A site that mixes exposed hydrocarbon with acidic side chains and open stretches of backbone poses a double problem: a binder must cover the greasy parts while replacing the water it strips from the polar ones. Here that surface lay across helices and loops of a Flavobacteriales protein containing a pyrroline-5-carboxylate reductase catalytic N-terminal domain, and the binder was a nanobody. Every structure and binding verdict below was a prediction from a modeled interface, not a measurement.

Target sequence: MKIAIIGCGWVGKKLAEYLTGKGHHVIATTTSPDKIQELKTVAAEVHLLDFSKDSETEFLNDMDAAIFSMPISQSSWFKGFEEMQNSFPKTILFSSTGIYPHENRIFTEKDTTDLRPDIAAAEKTVREKYPQTNILRFGGLMGGERSLHNFFRNKEISNPEKRVNYIHYEDILAIVELLLNSDKSSEIYNIVAPEHPTMGEILNGEDGKSGDSYDSGQRIISSELLIREFNYTFLHPDPKFFNP

Starting nanobody, numbered sequentially along the chain: EVQLVESGGGLVQPGGSLRLSCAASGFTITTSVMSWVRQAPGKGLEWIGRITLFGSTSYNPSLKSLVTISRDNSKNTLYLQMNSLRAEDTATYYCARPAPGSTSTYLTVSGLGYWGQGTTVTVSS

Folding the sequences together gives this model.
């Protein structure tokens, strides 16, 4: 396939490397000139593209798919994005479970009230232009150089009983490929590891409660829709074991 | 047809090192999770570790300091490097991969549907 990764950041680079290694023709974009050489090691083409400026997008013509990974909490790219003249048969948006309110309950993709306005606006902007877009709402991105042990190595844990909503980047790569090969369109999926240990369990080796009742006063993002629709088995189902 | 053939087993002295190989055919090893499992005489199966299709490795915590999993994609071959071997590491060593529609997760042999015949490692002075 010919695949565009628009706004190629940390996970986008890993995705570009994976898809290129599978024989796809990957085009990556960045707003940062200093990232071009790095991205050229993992993509067939790399282009500067900043939707807040006048930008040519003809290089995106005749793509089989586009993956939109613009900063989901920013609106600076909206106008340029809306003016883009390209058509794509398949589109995927990288969004965030940060869209859900800070309430202690289980959230699913059916929860549409009190959504965070900036993220909701970004999802709407993309979906109005490309109605076929599948929206992936990621939990906290982890894996590789991103580890909770490294982040908290010398810091106090303010809430060791808090359960986490994290996703390992390798599962993001697997799920994106799954969607690129699917006929699903216009869906929203929460992309979160199915296990939700506490911060204490991850960082201090503490044992959690016996039994798996996650609805007892915790904010939990459910990925059950993805699991059911694709029969998906996570490579990294439990954030306790994200670090080797 | 999927086949996995382990090799490199044998007799080794305590404190020694050994590298086991698993030659894969009928599939490309970078399309699957690949696992190492062992069985000591008279014991149950013990998961050693795995490498994901993306190259990330995970190990049984009790074995982590003793083992390293790698692969050579050009040879379609999986490796298990074992160091500082002890008598309790005497076992038959298997490479395995998930059955279609399954994934091998951390600390489990569940979902592993294709196995080699194994190679025997004996640690004895």
């Amino acid at each position: 396939m010919k695949i565009a990764i628009i706004g190629c950041g940390w996970v986008g680079k890993k995705l570009a490397e994976y898809l290129t290694g599978k024989g796809h023709h990957v085009i990556a974009t960045t707003t940062s000139p200093d990232k071009i050489q790095e991205l050229k090691t993992v993509a067939a083409e790399v282009h500067l593209l900043d939707f807040s400026k006048d930008s040519e997008t003809e290089f995106l013509n005749d793509m089989d798919a586009a993956i939109f990974s613009m900063p989901i909490s920013q609106s600076s790219w909206f106008k340029g994005f809306e003016e883009m003249q390209n058509s794509f048969p398949k589109t995927i948006l990288f969004s965030s479970t940060g869209i859900y309110p800070h309430e202690n309950r289980i959230f699913t993709e059916k929860d549409t009230t009190d959504l965070r306005p900036d993220i909701a606006a970004a999802e709407k902007t993309v979906r109005e232009k490309y109605p076929q877009t599948n929206i992936l709402r990621f939990g906290g991105l982890m894996g590789g150089e991103r580890s909770l042990h490294n982040f908290f190595r010398n810091k106090e844990i303010s809430n060791p009983e808090k359960r986490v909503n994290y996703i390992h980047y390798e599962d993001i790569l697997a799920i994106v490929e799954l969607l690129l090969n699917s006929d699903k369109s216009s869906e929203i999926y929460n992309i979160v590891a199915p296990e939700h240990p506490t911060m204490g369990e991850i960082l201090n080796g503490e044992d959690g409660k016996s039994g798996d009742s996650y609805d007892s006063g915790q904010r939990i993002i459910s990925s059950e829709l993805l699991i059911r629709e694709f029969n998906y088995t996570f490579l990294h189902p439990d954030p306790k074991f994200f670090n080797p | 047809e999927v086949q996995l053939v382990e090799s490199g087993g044998g007799l080794v002295q305590p404190g020694g090192s050994l590298r086991l190989s698993c030659a894969a055919s009928g599939f490309t090893i970078t399309t699957s999770v690949m696992s190492w499992v062992r069985q000591a005489p008279g014991k149950g199966l013990e998961w050693i570790g795995r490498i994901t299709l993306f190259g990330s490795t995970s190990y049984n915590p009790s074995l982590k300091s003793l083992v390293t999993i790698s692969r050579d994609n050009s040879k379609n071959t999986l490796y298990l490097q074992m160091n500082s071997l002890r008598a309790e590491d005497t076992a038959t060593y298997y490479c395995a991969r998930p059955a279609p529609g399954s994934t091998s997760t951390y600390l489990t042999v569940s979902g592993l549907g294709y196995w080699g015949q194994g190679t025997t490692v004996t640690v004895s002075s």

Each mutant was compared with the template, the best design up to that point.

The first mutant, with isoleucine in place of Phe54 and asparagine in place of Thr103, was predicted to bind far more weakly. In CDR2, Phe54 had nestled among the target's Tyr18, Glu170, Leu173, Ala174 and Leu235, while Thr103 in CDR3 had rested against target Thr233 and Leu235. The mutant could not be placed reliably. Isoleucine may have underfilled the ring's largely hydrophobic seat, though either edit could have been responsible.

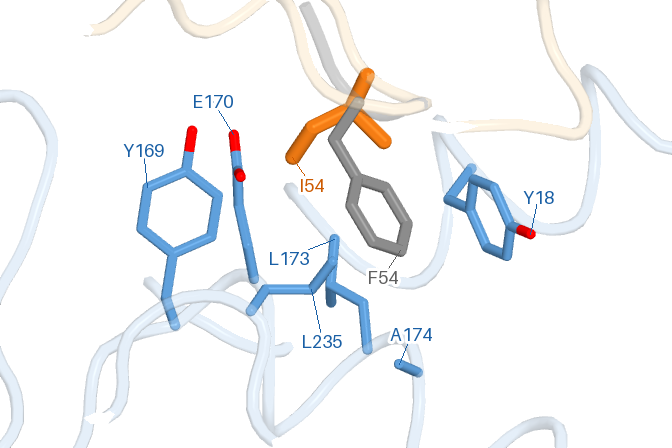
Isoleucine (orange) in place of Phe54 (gray), overlaid on the template's pose, with target residues including Tyr18, Leu173 and Leu235 in blue. In every panel, a dashed line is a polar contact in that particular model; the discussion ignores those that don't recur across predictions.

Leucine in place of Ser58, with alanine in place of Gly113, was predicted to stabilize the complex, and both were kept. Ser58 in CDR2 had lacked a steady partner, whereas leucine reached the target's Phe241. Position 113 in CDR3 made no lasting contact either way, so covering that aromatic ring was the likelier benefit. Binder Tyr106 also gained target Pro237, while framework Lys64 lost its hydrogen bond to the backbone of target Pro244.

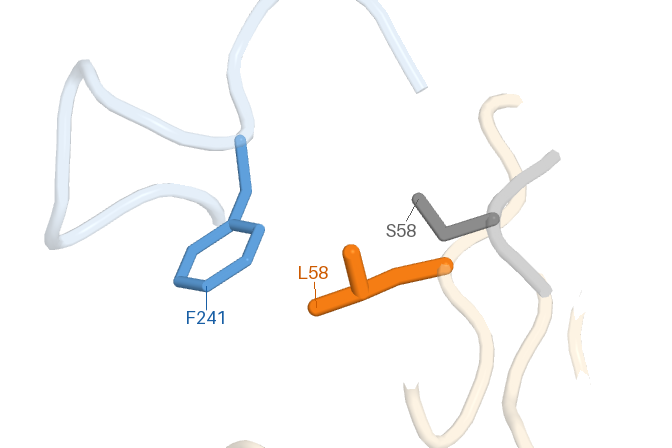
Leucine in place of Ser58, beside target Phe241.

Leucine in place of Phe54 and isoleucine in place of Leu58 gave a mutant far inferior by the score. Both edits preserved hydrophobicity, yet no trustworthy pose emerged. Shape presumably mattered, whether in the seat beside target Tyr18, against target Phe241, or both.

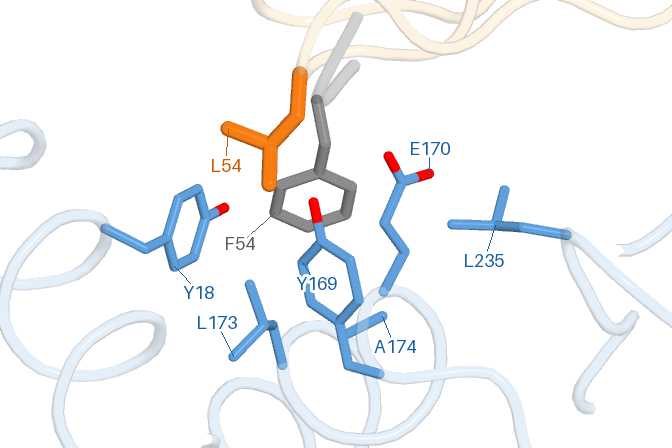
Leucine in place of Phe54, overlaid on the template's pose near target Tyr18, Glu170 and Leu173.

Arginine in place of Ser56, with tyrosine in place of Ser104, was predicted to destabilize the complex severely. Ser56 in CDR2 had hydrogen-bonded to target Glu170, and Ser104 in CDR3 had grazed target Thr233. Arginine can pair with glutamate, but both replacements added considerable bulk, and the model was too uncertain to show where either went.

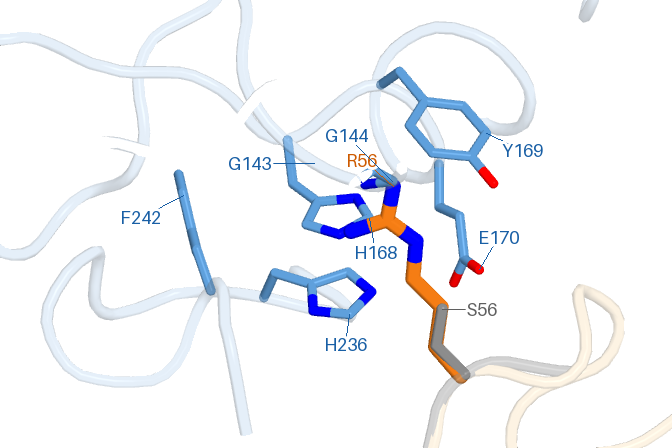
Arginine in place of Ser56, overlaid on the template's pose near target His168, Glu170 and His236.

With methionine in place of Leu53 and isoleucine in place of Phe54, the nanobody was predicted to bind much more weakly. Leu53 had only brushed target Leu235, and again no dependable arrangement was found. Isoleucine at 54 had now fared badly with different companions, which cast suspicion on the loss of the ring.

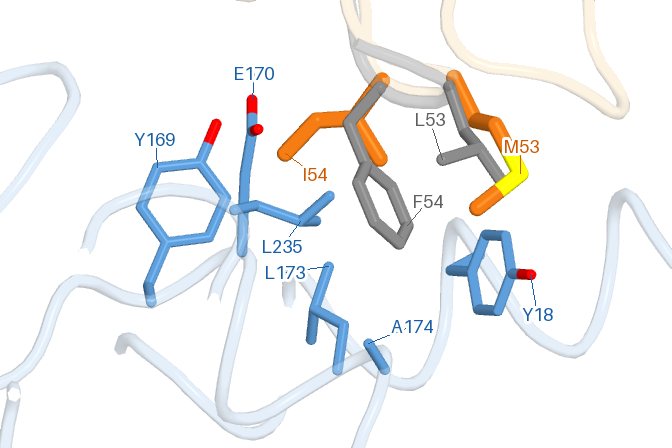
Methionine in place of Leu53 and isoleucine in place of Phe54, overlaid on the template's pose near target Tyr18 and Leu235.

Serine in place of Ile29, with alanine in place of Ser104, was far superior by the score and became the template. Local contacts did not explain this. Position 29 in CDR1 had no steady partner before or after, and position 104 merely traded a glancing contact with target Thr233 for one with Pro237. Elsewhere, binder Val33, Thr52 and Pro98 settled against target Leu235, His236 and Thr233, respectively, while binder Tyr106 left Pro237. The loops may have reseated as a group.

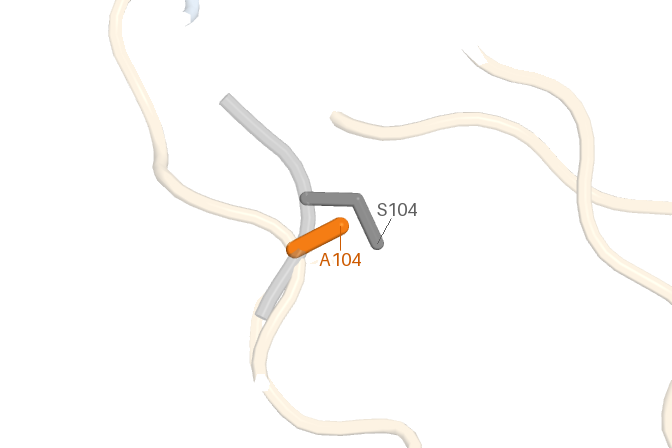
Alanine in place of Ser104, with the earlier binder laid onto the new pose and no target residue near enough to draw.

The mutant with isoleucine in place of Thr31 and phenylalanine in place of Leu53 was predicted to bind more tightly, and both edits were carried forward. Thr31 in CDR1 had made no consistent contact, but isoleucine lay against target Ala174, Glu177 and Leu235. Phe53 pressed on target Tyr18, which leucine had only skimmed. Together, the added nonpolar surfaces plausibly outweighed a lost hydrogen bond from the backbone of binder Ser102 to target Thr233.

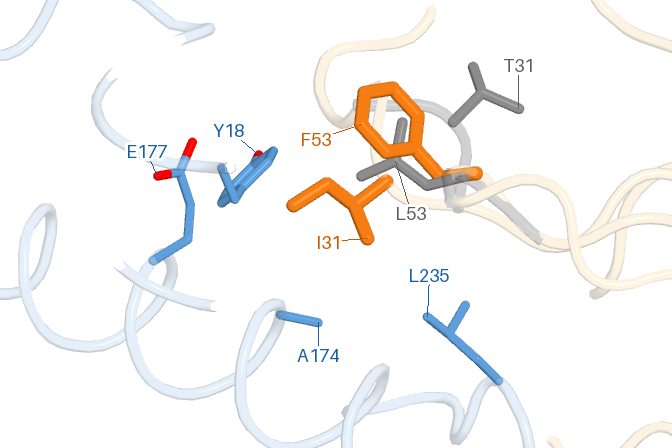
Isoleucine in place of Thr31 and phenylalanine in place of Leu53, with target Tyr18, Ala174, Glu177 and Leu235.

Methionine in place of Gly101 and threonine in place of Ser102 were together predicted to destabilize the complex. The backbone of Gly101 in CDR3 had hydrogen-bonded to target Thr233 and to the backbone of target Asn231. Methionine kept the former bond but exchanged the latter for packing on Asn231, perhaps a poor trade. Position 102 stayed marginal.

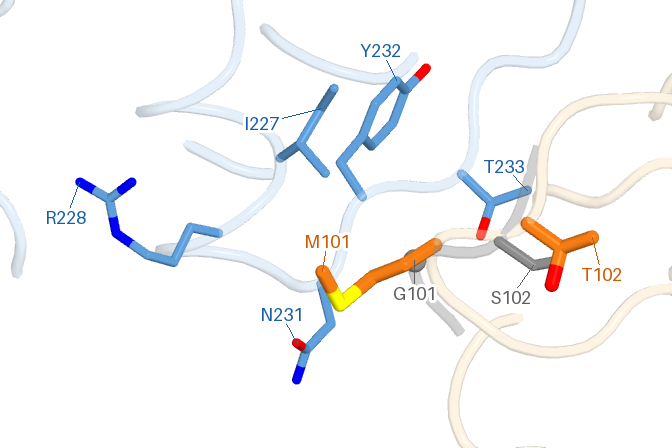
Methionine in place of Gly101 and threonine in place of Ser102, near target Asn231, Tyr232 and Thr233.

Proline in place of Phe54, paired with alanine in place of Ser102, was far inferior by the score. No credible pose remained. Since Ser102 had scarcely met target Thr233, the likelier cause was proline, which removed the aromatic ring and would also constrain the CDR2 backbone.

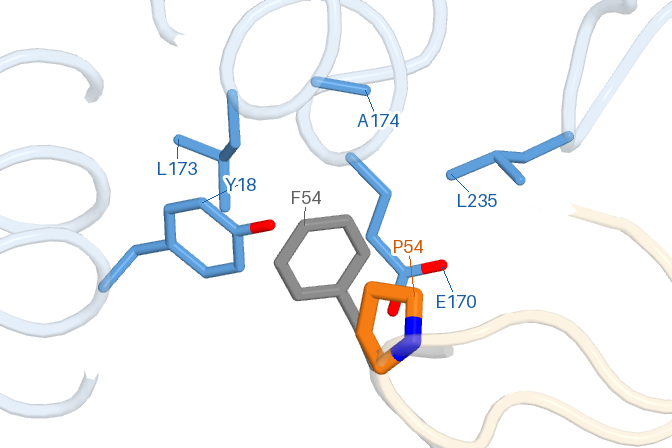
Proline in place of Phe54, with target Tyr18, Glu170, Leu173 and Leu235.

Tyrosine in place of Phe54, with isoleucine in place of Gly101, was predicted to destabilize the complex greatly. The binding geometry was unresolved. A hydroxyl might have been unwelcome near target Leu173 and Leu235, or branched isoleucine might have disrupted the backbone pairing with target Asn231. The paired edits left both readings open.

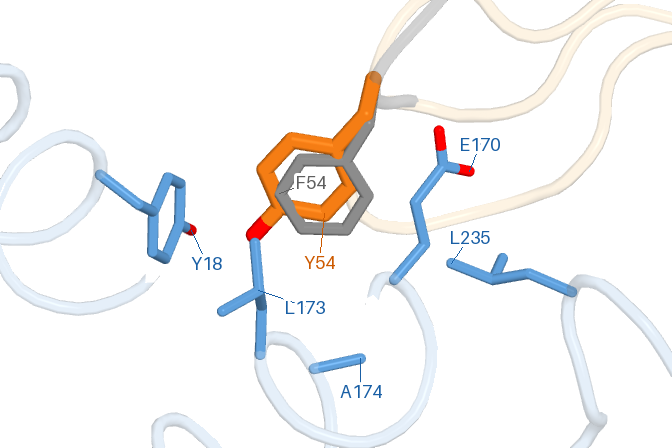
Tyrosine in place of Phe54, overlaid on the template's pose near target Tyr18, Leu173 and Leu235.

With glycine in place of Ser32 and serine in place of Thr52, the mutant was predicted to bind far more weakly. Ser52 retained the hydrogen bond to target Glu170 and the contact with Leu235, but no longer met His236. Position 32 still only grazed target Leu235, and binder Ile31 lost its hold there. The missing threonine methyl, a more flexible CDR1, or both could have loosened the fit.

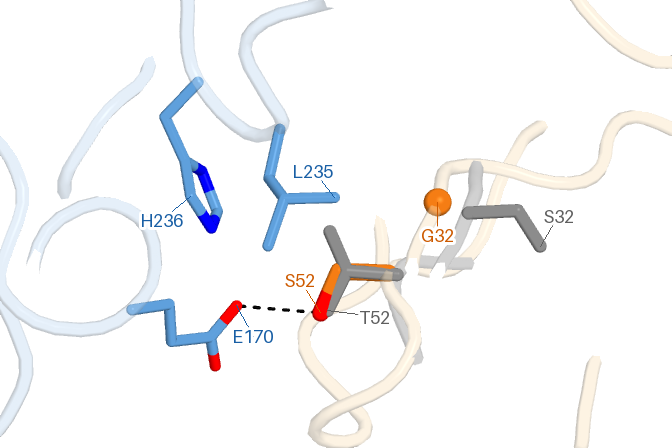
Serine in place of Thr52 and glycine in place of Ser32, with target Glu170, Leu235 and His236.

Serine in place of Arg50 and arginine in place of Ser56 proved far inferior by the score. Position 50 in CDR2 gave up light contacts with target Leu235 and His236. Arg56 lay along target Glu170, His236 and Pro244 and bonded to the backbone of Phe242, but serine's hydrogen bond to Glu170 was gone. CDR3 contacts shifted too, with Tyr106 leaving target Phe241 for Leu235 and Pro237. The new contacts apparently did not repay those lost.

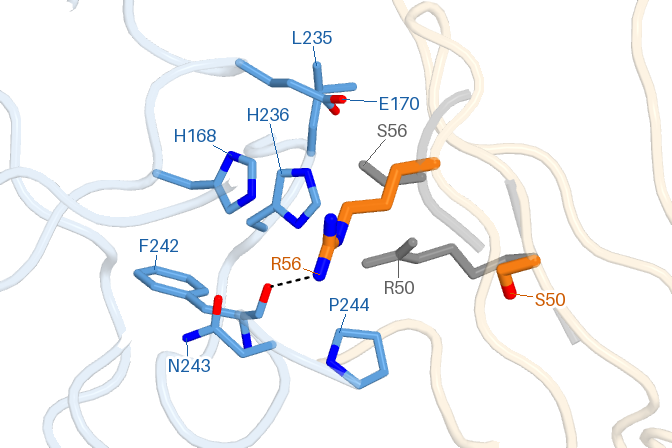
Arginine in place of Ser56 and serine in place of Arg50, near target Glu170, His236, Phe242 and Pro244.

Isoleucine in place of Ser32, with alanine in place of Gly101, was predicted to destabilize the complex. Ala101 preserved glycine's hydrogen bonds and added packing against target Asn231, Ile32 remained peripheral, and binder Thr103 moved from target Pro237 to Pro194. These contacts offered no clear reason for the decline.

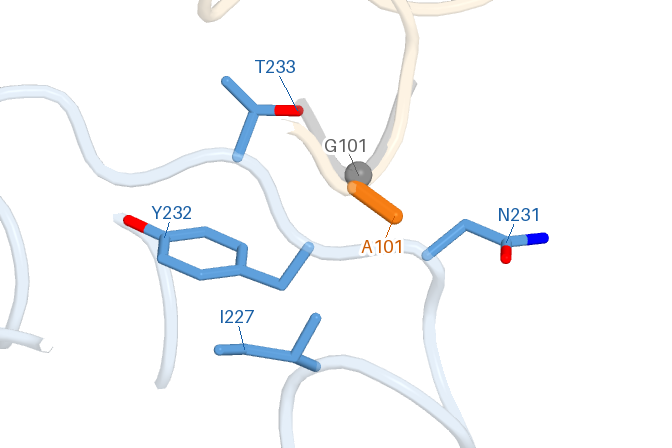
Alanine in place of Gly101, beside target Ile227, Asn231, Tyr232 and Thr233.

The mutant carrying glycine in place of Arg50 and methionine in place of Leu58 was predicted to bind more weakly. Leu58 had sat against target Phe241 and Pro244, whereas methionine only brushed Leu235 and Phe241, and Gly50 had no steady partner. Binder Leu107 took over from Tyr106 on Phe241, and binder Ile31 lost target Ala174. Looser packing at 58 was one plausible cause.

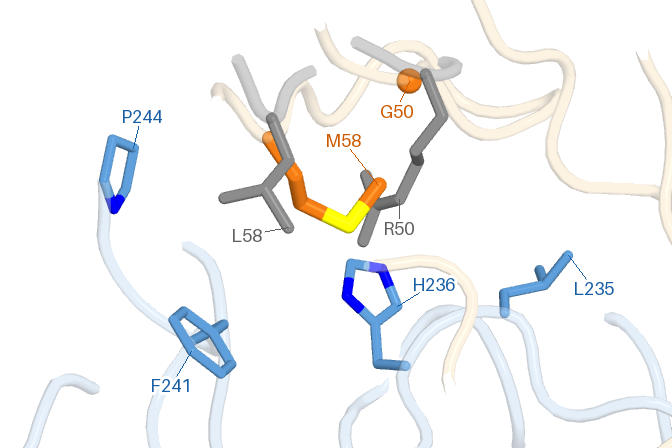
Methionine in place of Leu58 and glycine in place of Arg50, with target Leu235, His236, Phe241 and Pro244.

Glutamine in place of Ala99 and glycine in place of Ser102 left the score essentially unchanged, so the template stood. Position 99 in CDR3 bonded to target Thr233 through its backbone, which probably explained its tolerance of a longer side chain. Gly102 added a backbone hydrogen bond to the same threonine without evident net gain.

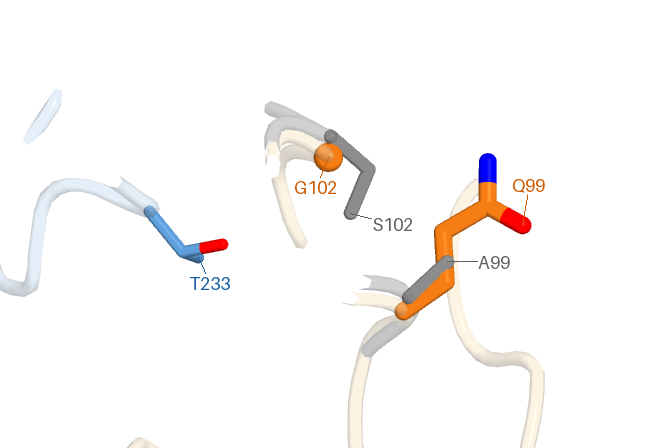
Glutamine in place of Ala99 and glycine in place of Ser102, beside target Thr233.

Leucine in place of Ile31, with glutamine in place of Leu58, was inferior by the score. Leu31 kept target Ala174 but lost Glu177 and Leu235, while polar Gln58 only skimmed target His236, Phe241 and Pro244. Packing thinned at both positions, and either could have contributed.

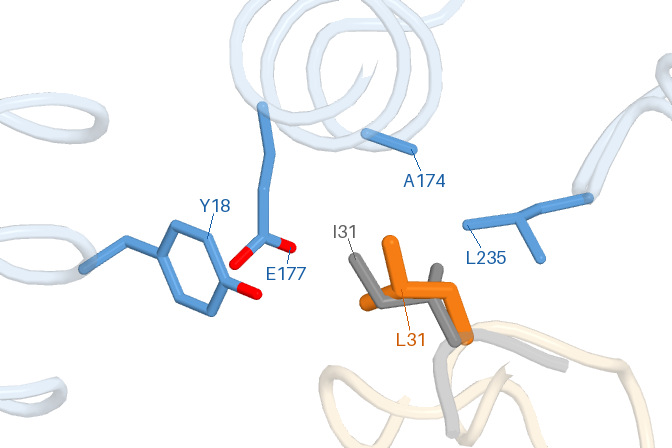
Leucine in place of Ile31, with target Tyr18, Ala174, Glu177 and Leu235.

The best design overall was therefore the seventh mutant, which had accumulated Ser29, Ile31, Phe53, Leu58, Ala104 and Ala113. It was predicted to bind far more tightly than the starting nanobody, through a confidently modeled interface.

Final sequence: EVQLVESGGGLVQPGGSLRLSCAASGFTSTISVMSWVRQAPGKGLEWIGRITFFGSTLYNPSLKSLVTISRDNSKNTLYLQMNSLRAEDTATYYCARPAPGSTATYLTVSGLAYWGQGTTVTVSS

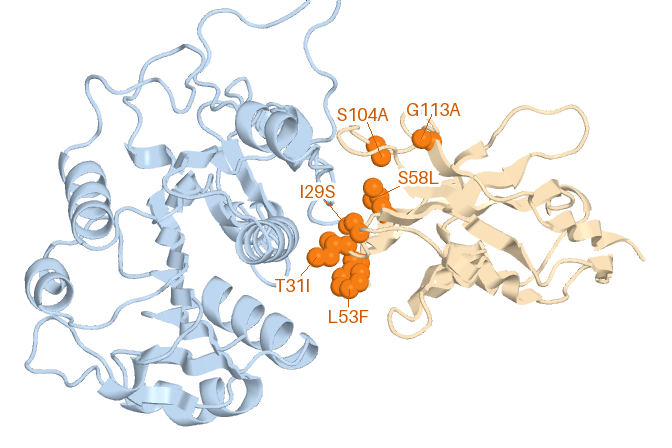
The final complex, with the target in pale blue, the nanobody in pale orange and side chains that differ from the start as orange spheres.

For this target, the predictions favored closely fitted hydrophobic side chains around a few small polar ones. On the binder, that meant phenylalanine at 54 against target Tyr18, Leu173 and Leu235, another aromatic at 53 on Tyr18, isoleucine at 31 over Ala174 and Leu235, and leucine at 58 sharing Phe241 with the binder's Tyr106. Binder Thr52 and Ser56 supplied hydrogen bonds to target Glu170, while the CDR3 backbone at 99 and 101 engaged the target's loop at Asn231 and Thr233. Serine at 29 and alanine at 104 were favored as a pair despite little direct contact.

With the caution that every edit came with a companion, the predictions argued against replacing binder Phe54, enlarging Gly101, trimming Thr52 or Arg50, putting arginine at 56, or treating similar hydrophobic side chains as interchangeable at 31 and 58.